The target is the transcriptional regulator SlyA.

Target sequence: MLKSDEKNFDSFFCSIYHILYYMNDKKLKDMGVTNQQGRLLEIIYDNILAGHNITRHFLEEVMDLRGPTITSLLNGLEKKEYIIRTVSNEDHRAMKLIITPKGEKVLDDIRKIFNSMQEKLLKGMTDEEIQTLKKLLFKVYDNLLEQ

Starting minibinder sequence: MDEEEILILLVMIGELLAAPGGPEGYRRRVQRFLDPDLPDRPPTREEFYRYGEFLFRFYRRERR

Predicted complex (target, then binder):
Amino acid sequence: MLKSDEKNFDSFFCSIYHILYYMNDKKLKDMGVTNQQGRLLEIIYDNILAGHNITRHFLEEVMDLRGPTITSLLNGLEKKEYIIRTVSNEDHRAMKLIITPKGEKVLDDIRKIFNSMQEKLLKGMTDEEIQTLKKLLFKVYDNLLEQ
Amino acid sequence: MDEEEILILLVMIGELLAAPGGPEGYRRRVQRFLDPDLPDRPPTREEFYRYGEFLFRFYRRERR
């Protein structure tokens, strides 16, 4: 009984997640950026800001992708001039990456897509309803993590 | 804003449900996000939330 109810709940949340992903992907594609490219660009940006060295291994782990796929994504970002790879690092395992102004603009545009989706998602809800939904979703998340 | 937090939670739930290897695989992905040198132990609740904030930064970040 509990398994059956959880399975139906899982399908419901997976459907919402896939719809959200699909909507973002379509808008990103119109900008010439895949979801994976956007995620990689954000990871690079955040780690540059934090002063962290970025290794291929780190990107493979965080993105849950194989090395050739990471290489393909990096090449795509570089070809679109969103990043620049430079020489000059003493640690040859680390990649020296710079986000261009064009890359920063793309990240801003991605945020705008996200904000638009948020407004659509919560349309018609009061502040009280939003707070209740937040608490309930957090409980769902916690329950799912308990295994 | 609260609206944005709900989207973070939905993304976190979706990532967990879609994770290869289920909750264990998701837990491992969070561990590697936090630091490859972290002890091999389950992430704390706070550490899971930091991962969710990372997902949020991808979707919400404003430039100055």
């Amino acid at each position: 009984m509990l398994k059956s109810d959880e399975k139906n709940f899982d399908s419901f949340f997976c459907s919402i997640y896939h719809i959200l992903y699909y909507m973002n992907d379509k808008k990103l594609k119109d900008m010439g950026v895949t979801n994976q490219q956007g995620r990689l660009l954000e990871i690079i940006y955040d780690n540059i800001l934090a002063g962290h060295n970025i290794t291929r291994h780190f990107l493979e782990e965080v993105m849950d992708l194989r090395g050739p796929t990471i290489t393909s994504l990096l090449n795509g970002l570089e070809k679109k001039e969103y990043i620049i790879r430079t020489v000059s690092n003493e640690d040859h395992r680390a990649m020296k990456l710079i986000i261009t102004p064009k890359g920063e603009k793309v990240l801003d545009d991605i945020r705008k897509i996200f904000n638009s989706m948020q407004e659509k998602l919560l349309k018609g809800m009061t502040d009280e309803e939003i707070q209740t939904l937040k608490k309930l979703l957090f409980k769902v998340y916690d329950n799912l993590l308990e295994q | 804003m609260d609206e944005e937090e709900i989207l973070i939670l939905l993304v976190m739930i979706g990532e967990l449900l879609a994770a290869p290897g289920g909750p264990e695989g998701y837990r491992r992905r969070v561990q590697r996000f936090l630091d490859p040198d972290l002890p091999d132990r389950p992430p704390t609740r706070e550490e899971f939330y930091r991962y969710g904030e990372f997902l949020f930064r991808f979707y919400r970040r404003e430039r100055r």

All structures and effects on binding described here are computed predictions, not laboratory measurements.

Does swapping binder Gly14 to Trp affect binding?

Result: It seems to: predicted binding weakens. Gly14, in the first helix, only grazes target Tyr17. With tryptophan the binder cannot be placed reliably, perhaps because the rings lack room. The starting design remains the parent, the best design so far.

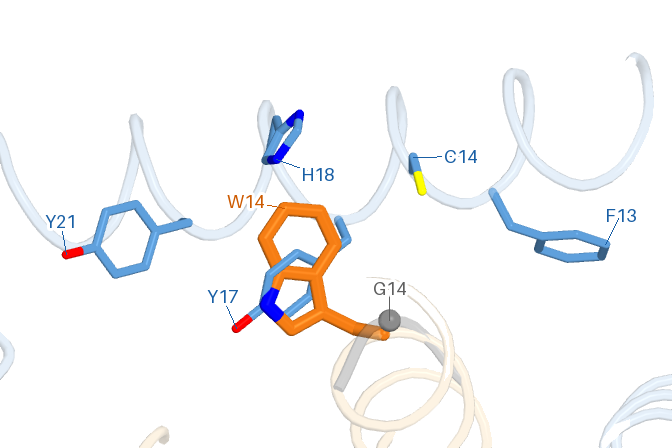
Gly14 to Trp, overlaid on the parent's pose, with the old residue gray, the new orange, and target Phe13, Cys14, Tyr17, His18 and Tyr21 blue. Only one of the repeated predictions is pictured each time, with dashes for its possible hydrogen bonds; a bond that most other predictions lack is treated as absent in the text.

How does the variant with Glu4 to Arg and Leu10 to Tyr stack up against the parent?

Result: Behind it in predicted binding, with no dependable pose. The parent's loop residue Glu4 contacts target Gln118, while Leu10 nestles among target Phe13, Leu20, Leu121 and Leu137. Either charge reversal or crowding could be responsible.

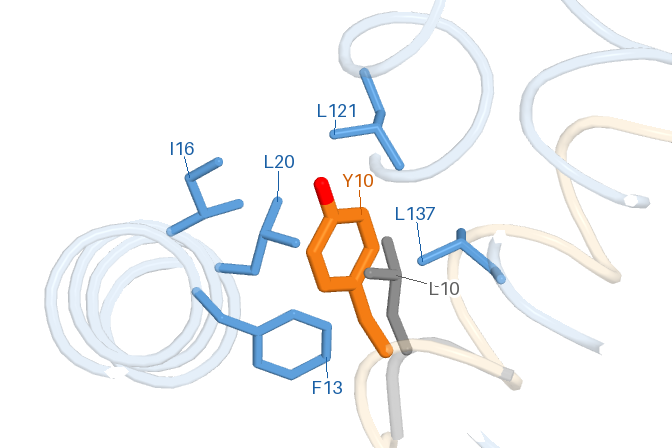
Leu10 to Tyr among target Phe13, Leu20, Leu121 and Leu137.

Is complex formation favoured or disfavoured by Glu15 to Val with Arg29 to Asn?

Result: Disfavoured, the model suggests, and placement becomes uncertain. Valine cannot keep Glu15's hydrogen bond to target Tyr17, nor asparagine Arg29's salt bridge to target Asp64. Either loss might matter.

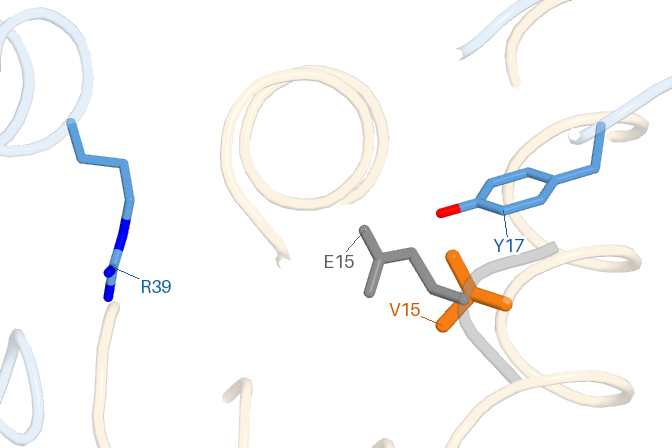
Glu15 to Val near target Tyr17 and Arg39.

Is Asp2 to Glu with Met12 to Leu good or bad news for binding?

Result: Neutral news, as modelled. Asp2 only brushes target Lys134, whereas the longer Glu2 hydrogen-bonds to target Gln131. Leucine preserves methionine's hydrophobic contact with target Tyr141. Neither swap is kept.

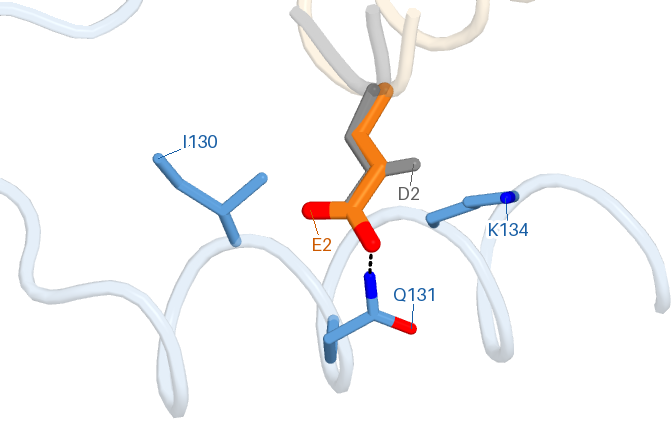
Asp2 to Glu near target Ile130, Gln131 and Lys134.

Does Glu62 to Pro change how well the binder holds the target?

Result: It doesn't appear to in the prediction. In the binder's tail, glutamate has no steady partner, while proline rests against target Tyr17, His18 and Tyr21. Lost polar contacts with target Gln118 and Asp64 may offset this, and the parent stays.

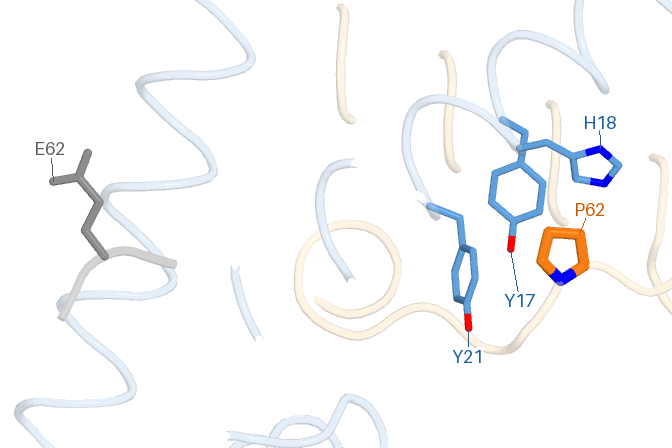
Glu62 to Pro by target Tyr17, His18 and Tyr21, with the parent overlaid on the new pose.

How does the Tyr59 to Val variant compare with the parent?

Result: Roughly level in computed binding. Tyr59, also in the tail, skims target Asn24 and Asn35. Valine meets target Tyr17 and Tyr21, and its backbone hydrogen-bonds to Asn35, but binder Leu17 leaves target Asp10. The swap is dropped.

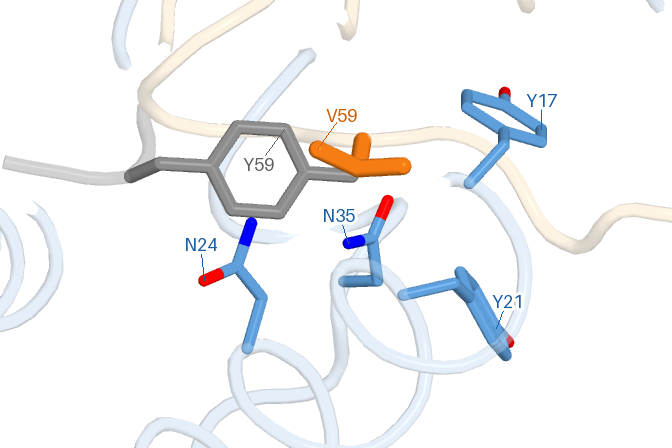
Tyr59 to Val by target Tyr17, Tyr21 and Asn35, with the parent overlaid on the new pose.

Does Leu9 to Trp favour or disfavour the complex?

Result: Neither; predicted binding is about the same. Both side chains reach from the first helix to target Leu137 and Phe138. Tryptophan adds target Tyr141, while binder Glu4 shifts from target Gln118 to Lys134. The extra bulk brings no evident benefit, and the parent stands.

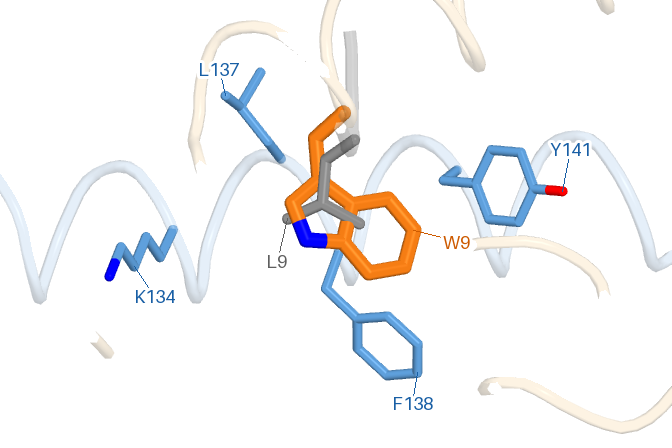
Leu9 to Trp against target Leu137, Phe138 and Tyr141.

Is Tyr59 to Pro with Glu62 to Pro good or bad news?

Result: Very good news: predicted binding rises sharply. Replacing loosely engaged residues, Pro59 contacts target Tyr17, Tyr21 and Asn24 and makes a backbone hydrogen bond to Asn35, while Pro62 lies against target Tyr17, His18 and Tyr21. Proline rings suit aromatic faces and may stiffen the tail. Pro62 alone is neutral and Pro59 is untested alone, so credit goes to the pair. This variant becomes the parent.

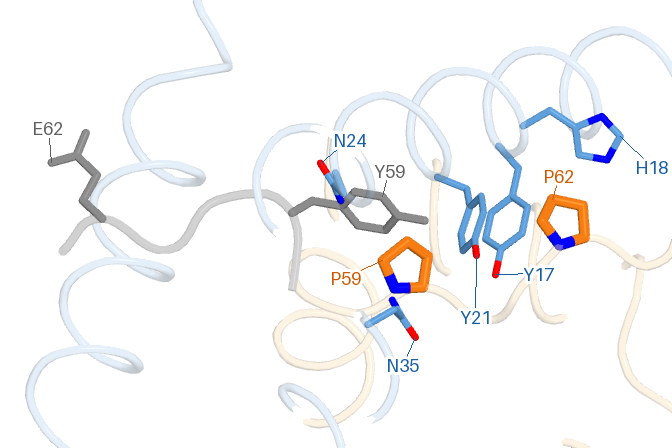
Tyr59 to Pro and Glu62 to Pro by target Tyr17, His18, Tyr21 and Asn35, with the previous parent overlaid on the new pose.

Does Leu10 to Tyr on its own affect binding?

Result: It seems to: modelled binding weakens, so leucine stays. Both residues touch target Phe13, Ile16 and Leu137, leaving the drop unexplained by contacts. A larger ring with a polar hydroxyl may fit this greasy pocket poorly.

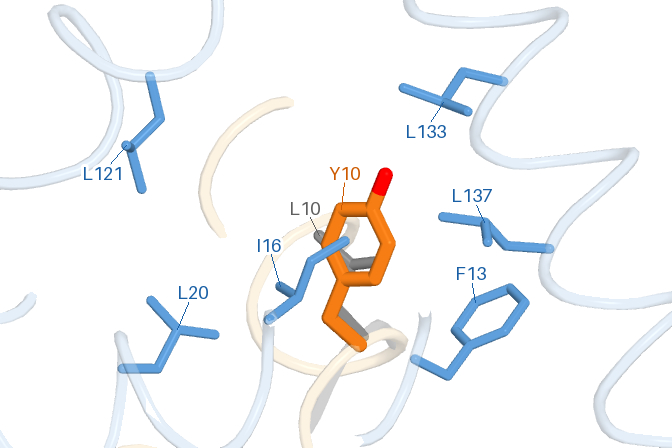
Leu10 to Tyr among target Phe13, Ile16 and Leu137.

Where does the Arg57 to Leu variant stand against the parent?

Result: About level in the prediction. Arg57, in the third helix, forms a salt bridge with target Glu42 but sits near the like-charged target Arg111. Leucine still touches target Arg111 and Phe114, and removing both attraction and repulsion may even out. Arginine is retained.

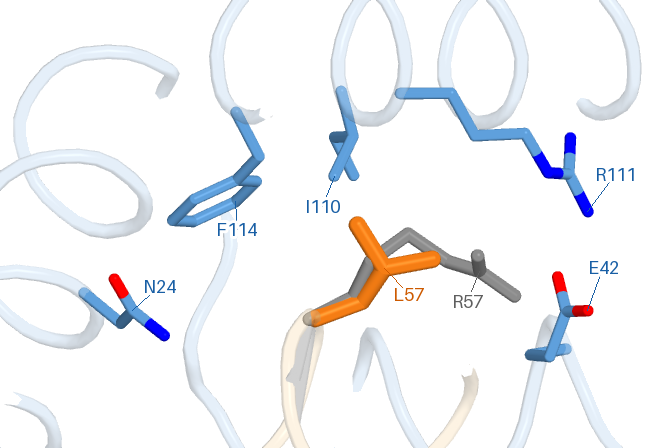
Arg57 to Leu near target Glu42, Arg111 and Phe114.

Is complex formation helped or hindered by Leu7 to Ser?

Result: Neither, as computed. Leu7, in the first helix, lies against target Leu20, Gln118 and Leu121. Serine trades that packing for a hydrogen bond to Gln118, possibly an even exchange. The parent is unchanged.

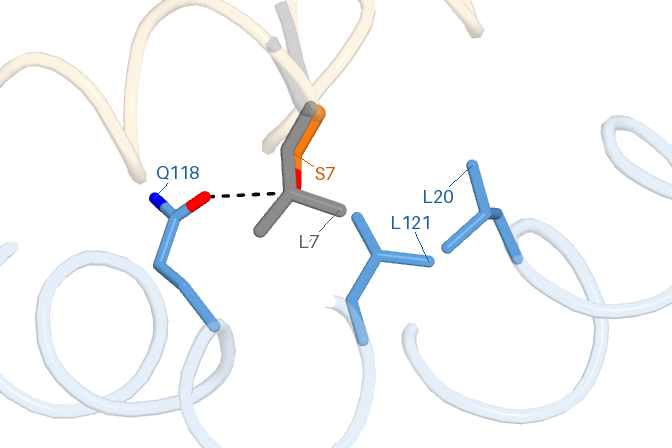
Leu7 to Ser beside target Leu20, Gln118 and Leu121.

Is Leu9 to Ala good or bad news for binding?

Result: Good news: predicted binding rises. Alanine still reaches target Leu137 and Phe138, and binder Tyr49 replaces binder Arg45 against Phe138. A small side chain may let the neighbouring helix settle differently, though tryptophan's neutral result argues against a simple size rule. Ala9 is carried forward.

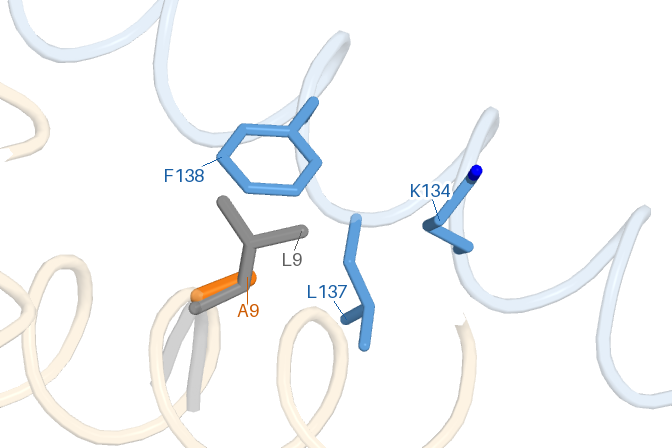
Leu9 to Ala beside target Lys134, Leu137 and Phe138.

Does Phe56 to Met make a difference to binding?

Result: The model shows little. Methionine keeps this third-helix position's backbone hydrogen bond to target Asn24 but loses the ring's contacts with target Phe114 and Met117, which therefore seem dispensable. The swap is not kept.

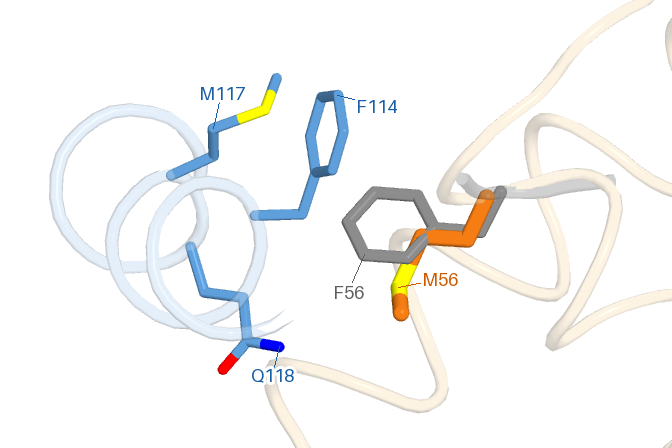
Phe56 to Met near target Phe114, Met117 and Gln118.

How does Ala9 to Tyr with Phe58 to Ile measure up to the parent?

Result: Behind it in predicted binding, so both are dropped. Tyr9 adds contact with target Tyr141. Ile58 keeps target Gly38, Arg39 and Ile110 and gains Asn35, but loses the ring's reach to Leu28 and Glu42. Poorer filling there, the loss of Ala9, or both could be the cause.

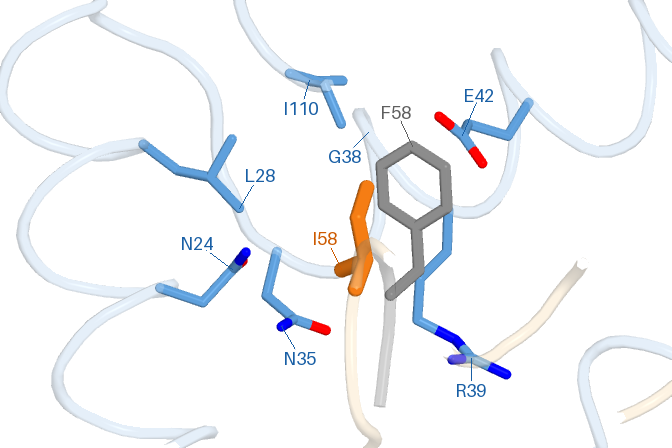
Phe58 to Ile among target Leu28, Asn35, Arg39, Glu42 and Ile110.

Is the complex favoured or disfavoured by Ile13 to Val?

Result: Strongly disfavoured in the prediction. One carbon smaller, valine still meets target Phe13, Val140 and Tyr141, but both it and binder Ile6 lose target Leu137. This hydrophobic face of the first helix apparently needs a close fit. Isoleucine stays.

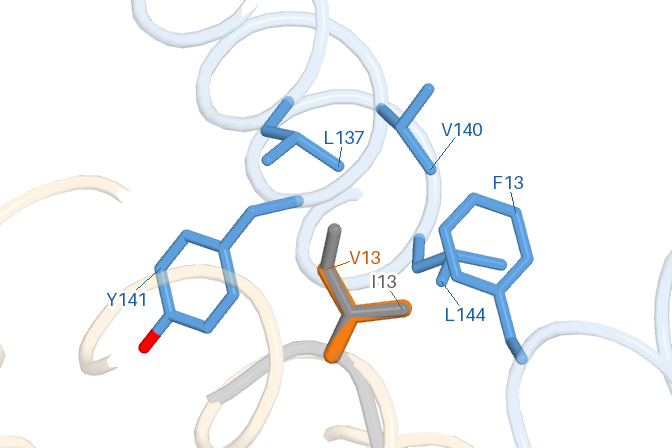
Ile13 to Val among target Phe13, Leu137, Val140 and Tyr141.

Is Leu10 to Thr with Met12 to Trp good or bad news?

Result: Bad news: predicted binding suffers greatly, and no reliable pose emerges. Threonine may underfill Leu10's pocket between target Phe13, Ile16 and Leu137, while tryptophan may crowd target Phe138 and Tyr141, where Met12 rests. The effects cannot be separated, and neither swap is kept.

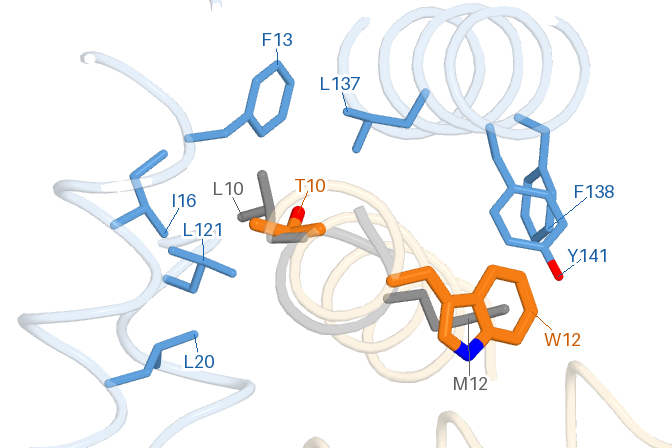
Leu10 to Thr and Met12 to Trp near target Phe13, Ile16, Leu137, Phe138 and Tyr141.

Does Glu4 to Asn affect binding?

Result: It seems to: predicted binding improves. Glutamate merely leans on target Gln118, whereas asparagine hydrogen-bonds to the backbone of target Phe114 and Gln118. Binder Glu5 and Ile6 also gain backbone hydrogen bonds to Gln118. This network may outweigh the lost salt bridge between binder Asp2 and target Lys134. Asn4 is kept.

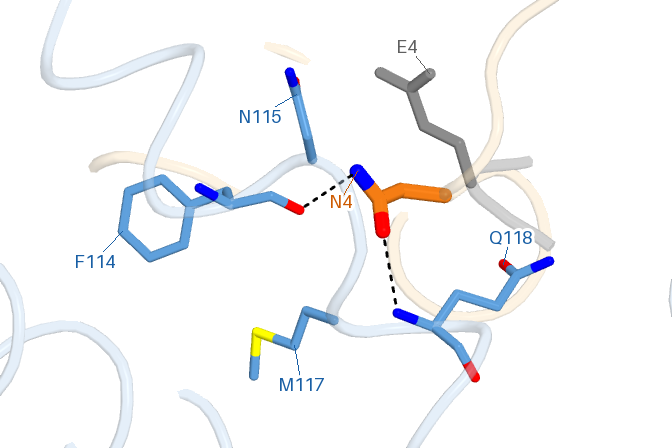
Glu4 to Asn beside target Phe114, Asn115 and Gln118.

The best design overall combines Glu4 to Asn, Leu9 to Ala, Tyr59 to Pro and Glu62 to Pro, and is predicted to bind far better than the start.

Final sequence: MDENEILIALVMIGELLAAPGGPEGYRRRVQRFLDPDLPDRPPTREEFYRYGEFLFRFPRRPRR

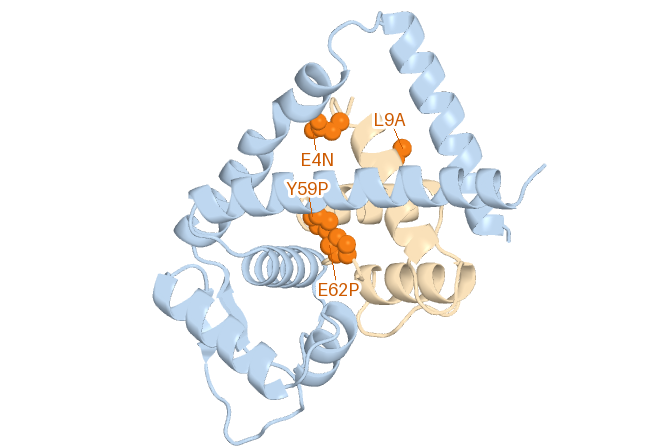
The final complex, with the target pale blue, the binder pale orange and the swapped side chains as orange spheres.

Against SlyA, the predictions favour a closely fitted hydrophobic first helix, with binder Leu10 and Ile13 against target Phe13 and Leu137. Alanine does best of the residues tried at binder position 9, and a short, neutral amide at position 4 suits the target backbone around Gln118. In the binder's tail, they favour prolines together at 59 and 62 against target Tyr17 and Tyr21 and, less certainly, an aromatic ring at 58.

Binder positions 7, 56 and 57 tolerate the swaps tried. The predictions discourage tyrosine at 10, a shorter side chain at 13 and tryptophan at 14, as well as giving up the charged Glu15 and Arg29 together.